Shaping an antibody interface against a Marinobacter DUF2203 family protein

The site on this DUF2203 family protein from Marinobacter posed a problem of mixed chemistry. Exposed aliphatic and aromatic side chains lay beside charged and polar ones, so an antibody Fv had to cover nonpolar surface while replacing the hydrogen bonds that neighbouring groups made with water. All structures and binding effects described here were predicted; none were measured.

Target sequence: MQTNSTQTELETGELLGIENELRELKNRISQLEERLSSIKGTGGPVTLNDGWKRIENWRTLEAEMDYESVERILGPAHRIDGGIVANWYYENGGRVIFYRGSVQRWEEPN

Starting Fv: VH: QVQLQQSGAELVRPGTSVKVSCKASGYTFTDYSIEWIKQRPGQGLEWIGVIDAGYDFINYNEKFRVKATLTADKSSSTAYMQLSSLTSDDSAVYFCARYDYDYWGQGTLVTVSA VL: DIVMTQAAPSVPVTPGESVSISCRSSKSVVQSYGINALFWFLQRPGQSPQVLIYRASDRFSGVPDRFSGSGSGTAFTLRISRVEAEDVGVYYCMQTRKKPYTFGSGTRLEIK

This is the structural model for those sequences.
């Protein structure tokens, strides 16, 4: 079996690129784990993932916000019905309706 | 087989109203919104608004909020657009299209003439 | 409103050659997950518009691979390689990032 010097060098370069990217991803995961540990260690602030519990957060929603913006304000939905019109349901009865990935309307919790 | 069949051409006088229909077949009408688009002869496209009969919402381009009224009849799987107080600026071809823009009606020519 | 601009009102082309059509938006059309809310349509003479490209670069089912879309954010290009006679018509870009949804003014493809 014969290997060309050029072919081996290309394969080595590709592996180094993949290894560098993997190392960067592992570093990012470690940073996120450290952030998570810090949040839990301070007595568990819940406002980032529990924004849906505070009525004033629902009142900051605006039409045409994207998924990321709503998730930043309210936290992850408890049930998501996807499709042409996506519906995000929260345990307190709050609901956000999206059209084409942008807020169409919402229903505040009671 | 999905189809959006629009009502036929209209020749109407200024100051009157017209109602254009868009009958959907080949799919569940309430699963897709219907959007309406205006095209004046030899000119570009303007988005009029959207109606979703399944989730019961309507949005208008503010330019058309007074001019156009969107409705839908679930029992006949038909969307409607009424244009009021017609002027020559309303002379155009009007299309309905469903949400993915994968299917369009054939267009309805409205001509407003004294 | 997001203004969509197609600077070229028409482009003449010789059959078999390639052409590019540009579209710019006055604001970013990027949504969550990096998706560009941008469509390309072709309207052939006497017909309804038909979708060619969605998400700026995804070909709609049944669209020949000689049509390709590129760009992100505020600047987009539709490329048509090996232009055929059936490609004659007006090409529109459209954004669906924010209501009212808006179209470019159109670029007419004309065979020389």
């Amino acid at each position: 079996m014969q290997t060309n010097s050029t072919q081996t060098e290309l394969e080595t370069g590709e592996l180094l690129g993949i290894e560098n990217e993997l190392r960067e991803l592992k570093n990012r995961i470690s940073q996120l784990e450290e952030r998570l540990s810090s949040i839990k260690g301070t007595g568990g602030p819940v406002t980032l993932n529990d924004g849906w519990k505070r009525i004033e957060n629902w009142r900051t929603l605006e039409a045409e916000m994207d998924y990321e913006s709503v998730e930043r304000i309210l936290g992850p939905a408890h049930r998501i019905d996807g499709g042409i019109v996506a519906n995000w349901y929260y345990e307190n009865g709050g609901r956000v309706i999206f059209y084409r990935g942008s807020v169409q309307r919402w229903e505040e919790p009671n | 087989q999905v189809q959006l069949q629009q009502s036929g051409a209209e020749l109407v006088r200024p100051g009157t109203s017209v109602k254009v229909s868009c009958k959907a077949s080949g799919y569940t009408f309430t699963d897709y919104s219907i959007e309406w688009i205006k095209q004046r002869p030899g000119q570009g496209l303007e988005w009029i608004g959207v109606i979703d009969a399944g989730y019961d919402f309507i949005n208008y381009n503010e330019k058309f909020r007074v001019k156009a009224t969107l409705t839908a009849d679930k029992s006949s799987s038909t969307a409607y657009m009424q244009l009021s107080s017609l002027t020559s600026d309303d002379s155009a071809v009007y299309f309905c299209a469903r949400y993915d823009y994968d299917y369009w009606g054939q267009g309805t020519l409205v001509t407003v003439s004294a | 409103d997001i203004v969509m601009t197609q600077a070229a009102p028409s482009v003449p082309v010789t059959p078999g050659e390639s052409v590019s059509i540009s579209c710019r938006s006055s604001k970013s059309v990027v949504q969550s997950y990096g998706i560009n809310a941008l469509f390309w349509f072709l309207q052939r003479p006497g017909q309804s518009p038909q979708v060619l490209i969605y998400r700026a670069s995804d070909r709609f089912s049944g669209v020949p691979d000689r049509f390709s879309g590129s760009g992100s954010g505020t600047a987009f290009t539709l490329r048509i390689s090996r232009v055929e006679a059936e490609d004659v018509g007006v090409y529109y870009c459209m954004q669906t990032r924010k209501k009212p949804y808006t179209f470019g003014s159109g670029t007419r493809l004309e065979i020389k």

Residues were numbered sequentially along each chain, not by an antibody convention. Initially, heavy-chain loops covered target Ile84 and Val85, light-chain loops met target Glu64 and Asp66 to Glu68, and both chains converged on target Tyr99 and Arg100.

When heavy-chain Tyr55 to Glu and light-chain Tyr101 to Phe were put into the starting design, predicted affinity fell. The first tyrosine had rested on target Val85 and hydrogen-bonded to Asn87, while the second lay against target Tyr99 and Arg100. The mutant could not be placed reliably, and the effects of the new charge and the missing hydroxyl could not be separated.

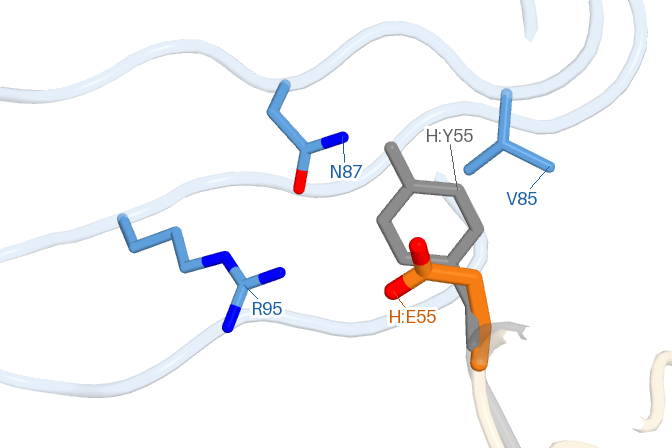
Heavy-chain Tyr55 to Glu, overlaid on the earlier pose, with the old side chain gray, the new one orange, and target Val85, Asn87 and Arg95 blue. Here and below, any dashes link polar atoms that lie close in one sampled model; the description keeps to bonds found in a majority of the models.

Heavy-chain Asp52 to Leu was tried next; binding rose sharply, per the model. This CDR-H2 aspartate had only grazed target Val85, whereas leucine packed against it. Replacing a carboxylate with hydrocarbon probably made this nonpolar patch less costly to bury. Although the Fv shifted and heavy-chain Tyr55 lost its backbone hydrogen bond to target Arg105, the mutant became the current lead.

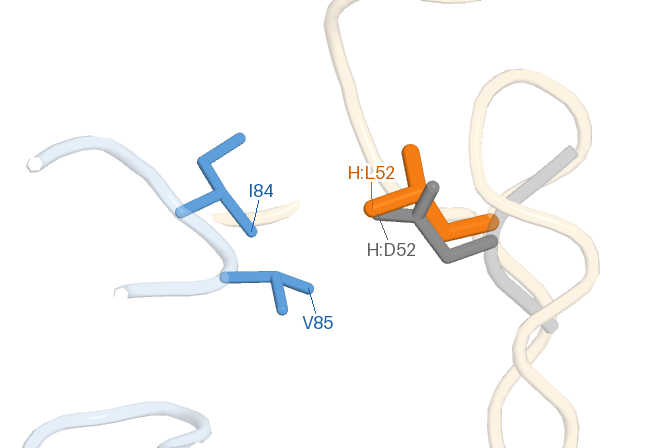
Heavy-chain Asp52 to Leu in the new pose, beside target Ile84 and Val85.

Upon mutation of light-chain Tyr101 to His, the complex was predicted to form far less readily. The CDR-L3 tyrosine had covered target Tyr99 and Arg100, but the smaller, more polar ring scarcely reached the arginine. Heavy-chain Ser33 also lost target Tyr99, and heavy-chain Glu35 its salt bridge to target Arg100, suggesting that the two chains' contacts were interdependent.

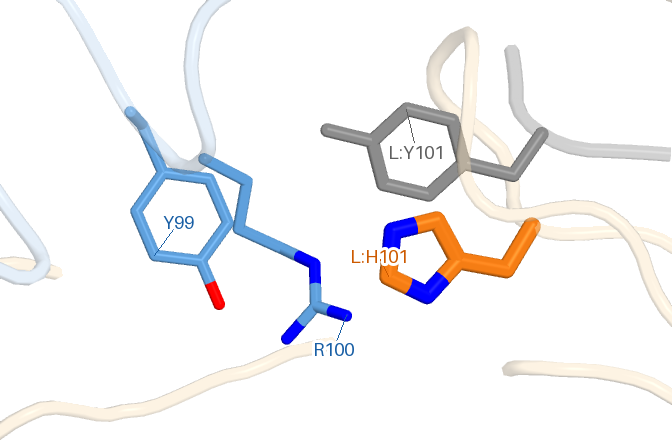
Light-chain Tyr101 to His, with target Tyr99 and Arg100.

Should the binder carry light-chain Tyr33 to Leu and Phe39 to Pro, its affinity was expected to fall steeply. Both lay in CDR-L1, where the tyrosine had leaned on target Glu68 and the phenylalanine had brushed target Arg100. No dependable structure emerged. Proline may have distorted the backbone, but the loss of either ring could also have mattered.

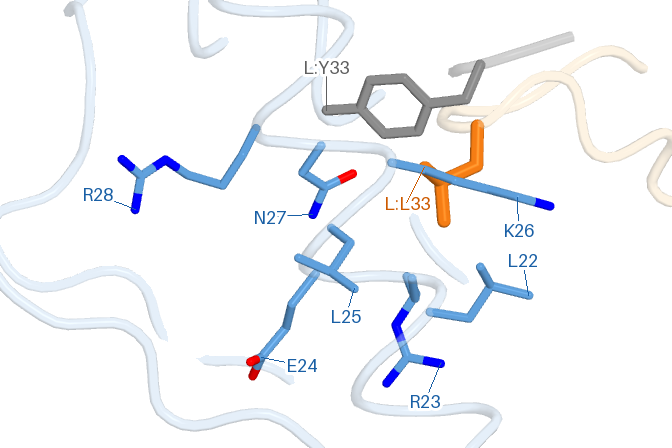
Light-chain Tyr33 to Leu, overlaid on the earlier pose near target residues Leu22 through Arg28.

In brief, the prediction for heavy-chain Tyr55 to Gly with light-chain Ser32 to Lys was much worse. Glycine gave up packing on target Val85 and hydrogen bonds to Asn87 and Arg95. The small serine had bonded to target Asp66 and the backbone of Tyr67 and Glu68; lysine kept only the Glu68 packing and bonded to target Ser30 instead. Either loss might have been responsible.

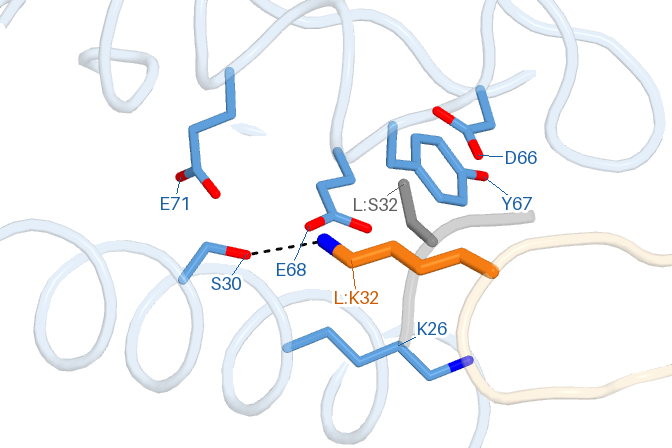
Light-chain Ser32 to Lys, with target Ser30, Asp66, Tyr67 and Glu68.

When heavy-chain Tyr55 to Gln and light-chain Lys99 to Thr were introduced, predicted affinity rose. Glutamine still packed against target Val85 and now hydrogen-bonded to its backbone. In CDR-L3, threonine traded a salt bridge with target Glu64 and a bond to Gln104 for packing and hydrogen bonds at Glu64. Close neutral contacts can rival an exposed ion pair, though neither mutation was tested alone. Both were carried into the current lead.

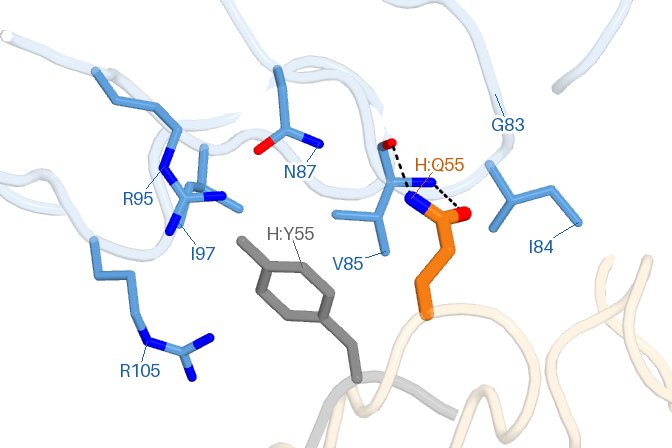
Heavy-chain Tyr55 to Gln, with target Val85, Asn87, Arg95 and their neighbours.

Heavy-chain Glu35 to Phe and Arg98 to Val were tried together; modelled binding dropped severely. The glutamate had hydrogen-bonded to target Tyr99 and paired with Arg100, neither of which phenylalanine could reproduce. The heavy-chain arginine had only skimmed target Glu9. Lost charge pairing was a plausible cause, but there was no trustworthy pose to confirm it.

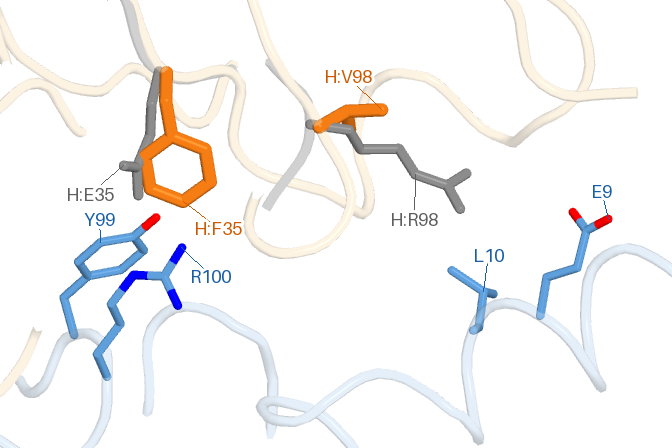
Heavy-chain Glu35 to Phe and Arg98 to Val, overlaid on the earlier pose with target Glu9, Leu10, Tyr99 and Arg100.

With light-chain Gln31 to Asn and Ala37 to Pro, the modelled complex formed much less readily. Glutamine had bonded to target Ser102 and the Arg100 backbone; asparagine, one methylene shorter, made neither bond. Light-chain position 37 had no lasting target contact either way, although proline may have reshaped CDR-L1. The Fv moved, and heavy-chain contacts with target Ile84, Tyr99 and Arg100 thinned.

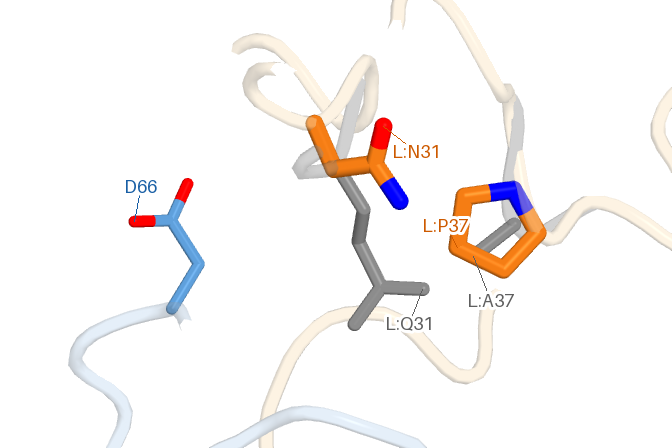
Light-chain Gln31 to Asn and Ala37 to Pro in the new pose, with target Asp66.

A binder carrying heavy-chain Tyr103 to Ala and light-chain Arg97 to Thr was expected to lose considerable affinity. The arginine had hydrogen-bonded to target Ser102 and the Glu64 backbone, residues that threonine hardly reached. The tyrosine had made only glancing contact with target Glu9, so the light-chain loss looked larger, although a structural role for the ring remained possible.

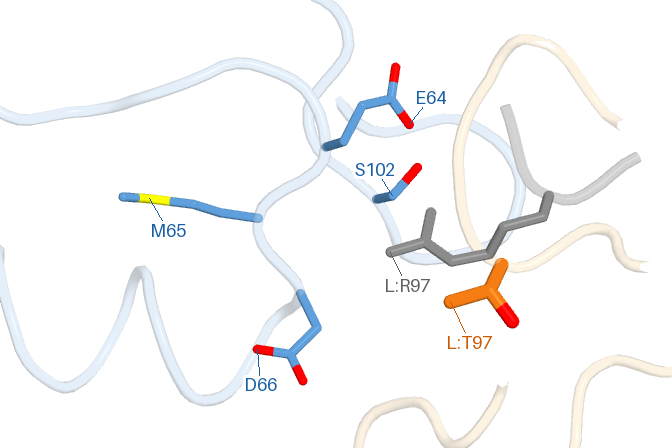
Light-chain Arg97 to Thr, with target Glu64, Met65, Asp66 and Ser102.

The computed verdict on heavy-chain Tyr99 to Asn and Asp100 to Ser was far worse. This CDR-H3 tyrosine had spanned target Ile84, Tyr99 and Arg100. Asparagine kept the Ile84 contact and the backbone bond to Arg100, but not the remaining packing. Both new residues met target Glu11 in a shifted pose, apparently without making up the difference.

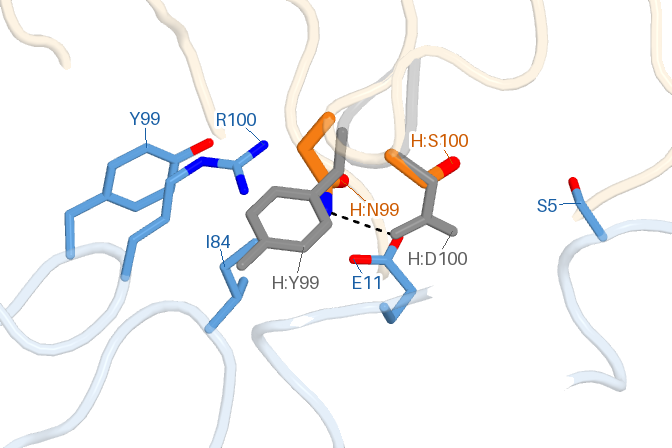
Heavy-chain Tyr99 to Asn and Asp100 to Ser in the new pose, with target Glu11, Ile84, Tyr99 and Arg100.

When light-chain Tyr101 to Ile was put into the current lead, predicted affinity fell sharply. Isoleucine made only marginal contact with target Tyr99 and Arg100, and heavy-chain Ser33 again lost its hold on that tyrosine. Hydrophobicity alone thus seemed insufficient, perhaps because a branched side chain lacked the reach and flat face of the phenol.

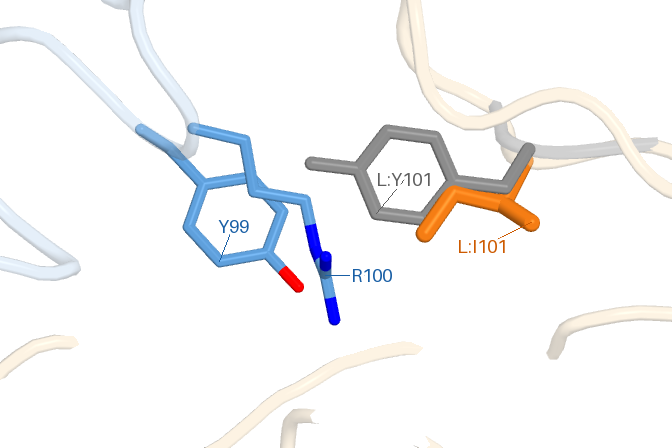
Light-chain Tyr101 to Ile in the new pose, with target Tyr99 and Arg100.

Light-chain Tyr101 to Phe was then tried alone; binding dropped steeply, per the model. The pose shifted, yet the ring still lay against target Tyr99 and Arg100, so the contacts did not explain the loss. Together with the histidine and isoleucine mutants, this implied a need for the whole phenol, hydroxyl included.

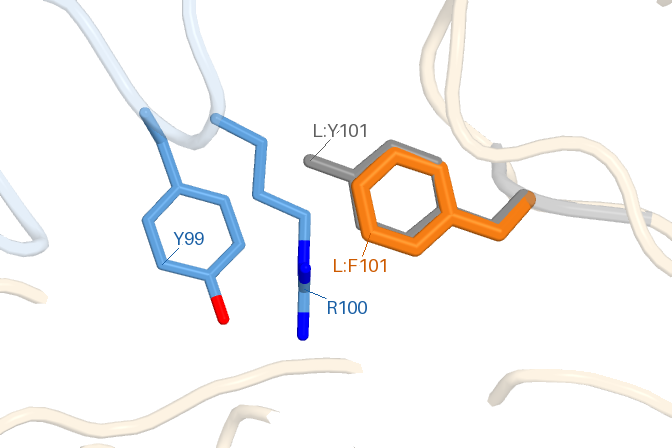
Light-chain Tyr101 to Phe in the new pose, with target Tyr99 and Arg100.

Upon mutation of heavy-chain Asp100 to Pro, the complex was predicted to form far less readily. Aspartate had scarcely met target Glu14, while proline packed against target Thr8 and Thr12. However, neighbouring heavy-chain Tyr99 lost its packing on target Tyr99 and its backbone bond to Arg100. A constrained CDR-H3 may have gained peripheral contacts at the expense of central ones.

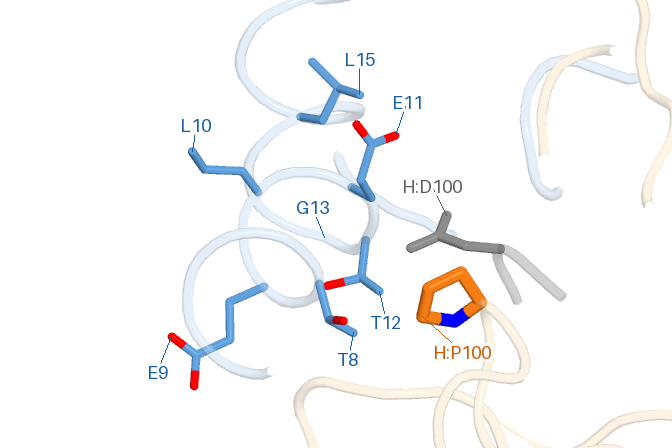
Heavy-chain Asp100 to Pro, with target Thr8, Thr12 and nearby residues.

Should the Fv carry heavy-chain Asp31 to Tyr and Phe57 to Arg, its affinity was expected to fall greatly. The aspartate had merely brushed target Ile84, but the phenylalanine had covered target Val85, Tyr99 and Gln104. A cation might have suited that largely nonpolar surface poorly, particularly near target Arg105, although the double mutant's placement was too uncertain to tell.

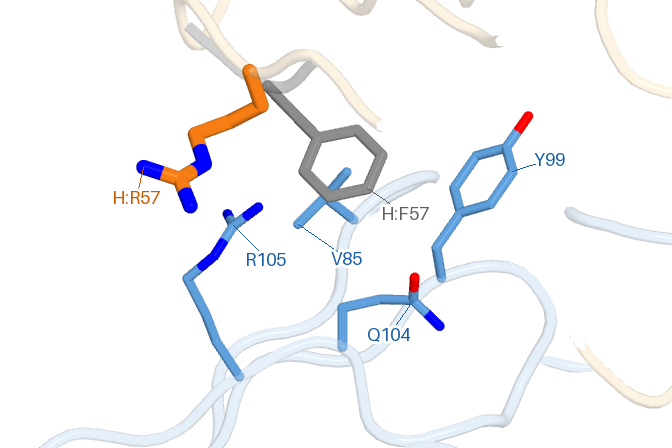
Heavy-chain Phe57 to Arg, overlaid on the earlier pose with target Val85, Tyr99, Gln104 and Arg105.

Put briefly, heavy-chain Tyr32 to Leu with Glu35 to Gln was predicted to be much worse. The CDR-H1 tyrosine had rested on target Leu10 and Ile84. Glutamine preserved the glutamate's shape but could not form its salt bridge to target Arg100. As in the earlier mutant lacking this charge, no reliable complex was obtained, though each carried a second mutation.

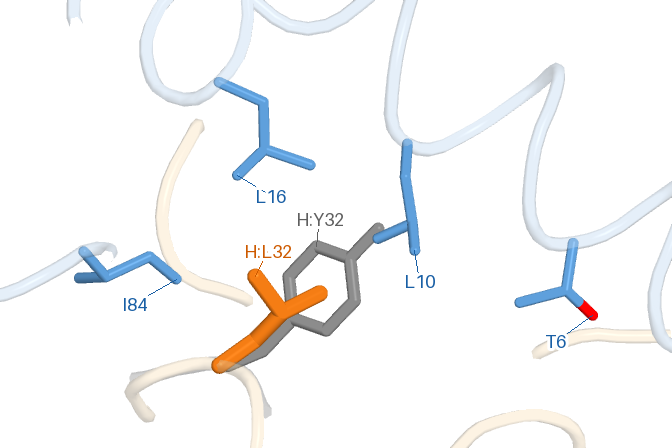
Heavy-chain Tyr32 to Leu, overlaid on the earlier pose with target Thr6, Leu10, Leu16 and Ile84.

When heavy-chain Asn59 to Leu and light-chain Ser32 to Asn were introduced, predicted affinity rose. Leucine replaced a hydrogen bond to target Gln104 with packing. The new asparagine released target Asp66 and Glu68 but bridged the backbones of Tyr67 and Gly101, and light-chain Gln31 also gained a bond to that glycine. Either the nonpolar cover or the backbone pairing could have helped, and this mutant became the current lead.

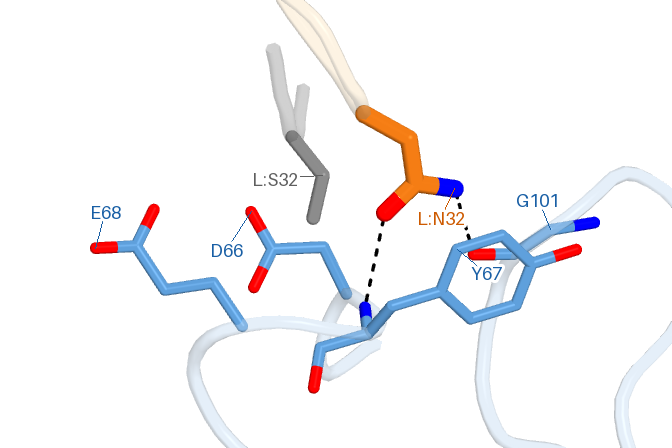
Light-chain Ser32 to Asn, with target Asp66, Tyr67, Glu68 and Gly101.

Light-chain Ala37 to Val and Asp58 to Asn were tried; modelled binding held about steady. Neither position engaged the target consistently before or after, which probably explained the tolerance. A shift brought heavy-chain Phe57 against target Arg105 without evident benefit, and the mutations were not retained.

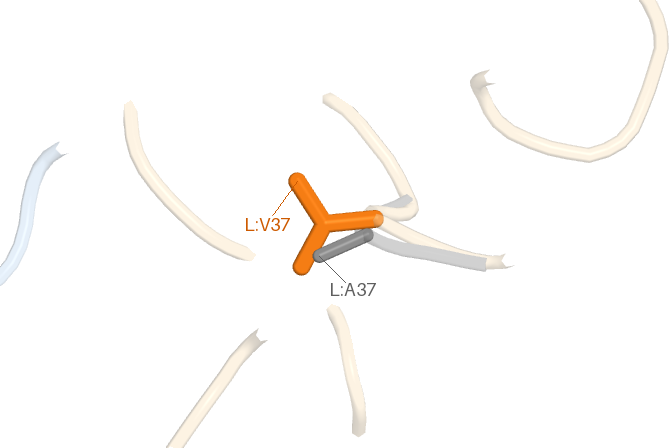
Light-chain Ala37 to Val in the new pose, with no target residue close enough to draw.

With heavy-chain Leu59 to Trp and Tyr103 to Met, the computed complex formed far less readily. Tryptophan both packed against and hydrogen-bonded to target Gln104, but methionine lost the tyrosine's packing and bond at target Ser5. Light-chain Thr96 also parted from target Arg100. The bulky indole or the missing phenol may have displaced the Fv.

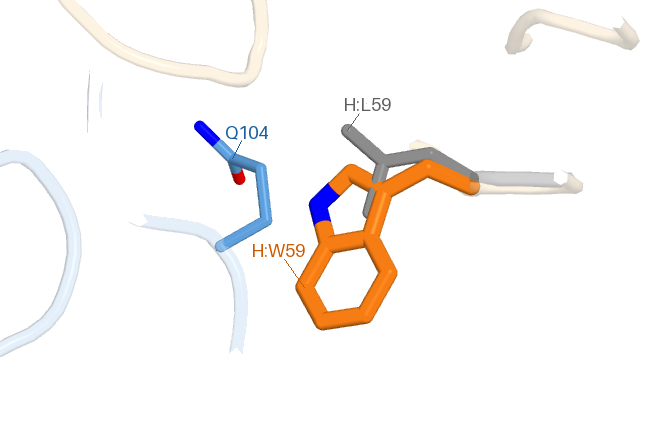
Heavy-chain Leu59 to Trp, with target Gln104.

The best design therefore combined heavy-chain Asp52 to Leu, Tyr55 to Gln and Asn59 to Leu with light-chain Ser32 to Asn and Lys99 to Thr. It was predicted to bind far better than the starting Fv, through a confidently modelled interface.

Final Fv: VH: QVQLQQSGAELVRPGTSVKVSCKASGYTFTDYSIEWIKQRPGQGLEWIGVILAGQDFILYNEKFRVKATLTADKSSSTAYMQLSSLTSDDSAVYFCARYDYDYWGQGTLVTVSA VL: DIVMTQAAPSVPVTPGESVSISCRSSKSVVQNYGINALFWFLQRPGQSPQVLIYRASDRFSGVPDRFSGSGSGTAFTLRISRVEAEDVGVYYCMQTRKTPYTFGSGTRLEIK

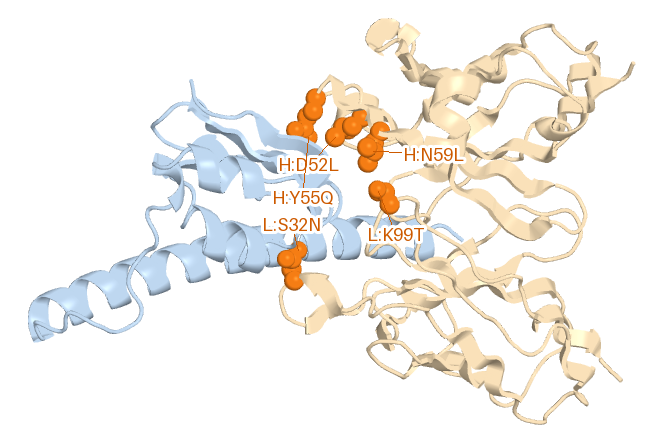
The final complex, with the target pale blue, the binder pale orange and side chains differing from the start as orange spheres.

Overall, the predictions favored enclosing target Tyr99 and Arg100 with aromatic rings and polar partners: heavy-chain Ser33, Glu35, Tyr99 and Tyr101, together with light-chain Tyr101, which tolerated none of the replacements tried. Over target Ile84, Val85 and Gln104 they favored nonpolar cover, most clearly from heavy-chain Leu52 and, on evidence from paired mutations, from heavy-chain Phe57 and Leu59. Around this core they favored side chains able to hydrogen-bond to the target's backbone, Glu64 or Ser102, namely heavy-chain Gln55 and light-chain Gln31, Asn32, Arg97 and Thr99.

The predictions argued against proline at heavy-chain position 100 and, less directly, against placing charge beside target Val85, removing the acidic partner of target Arg100, or shortening the side chains that reached target Ser102. New peripheral contacts did not rescue any mutant that loosened its modelled hold on target Tyr99 and Arg100.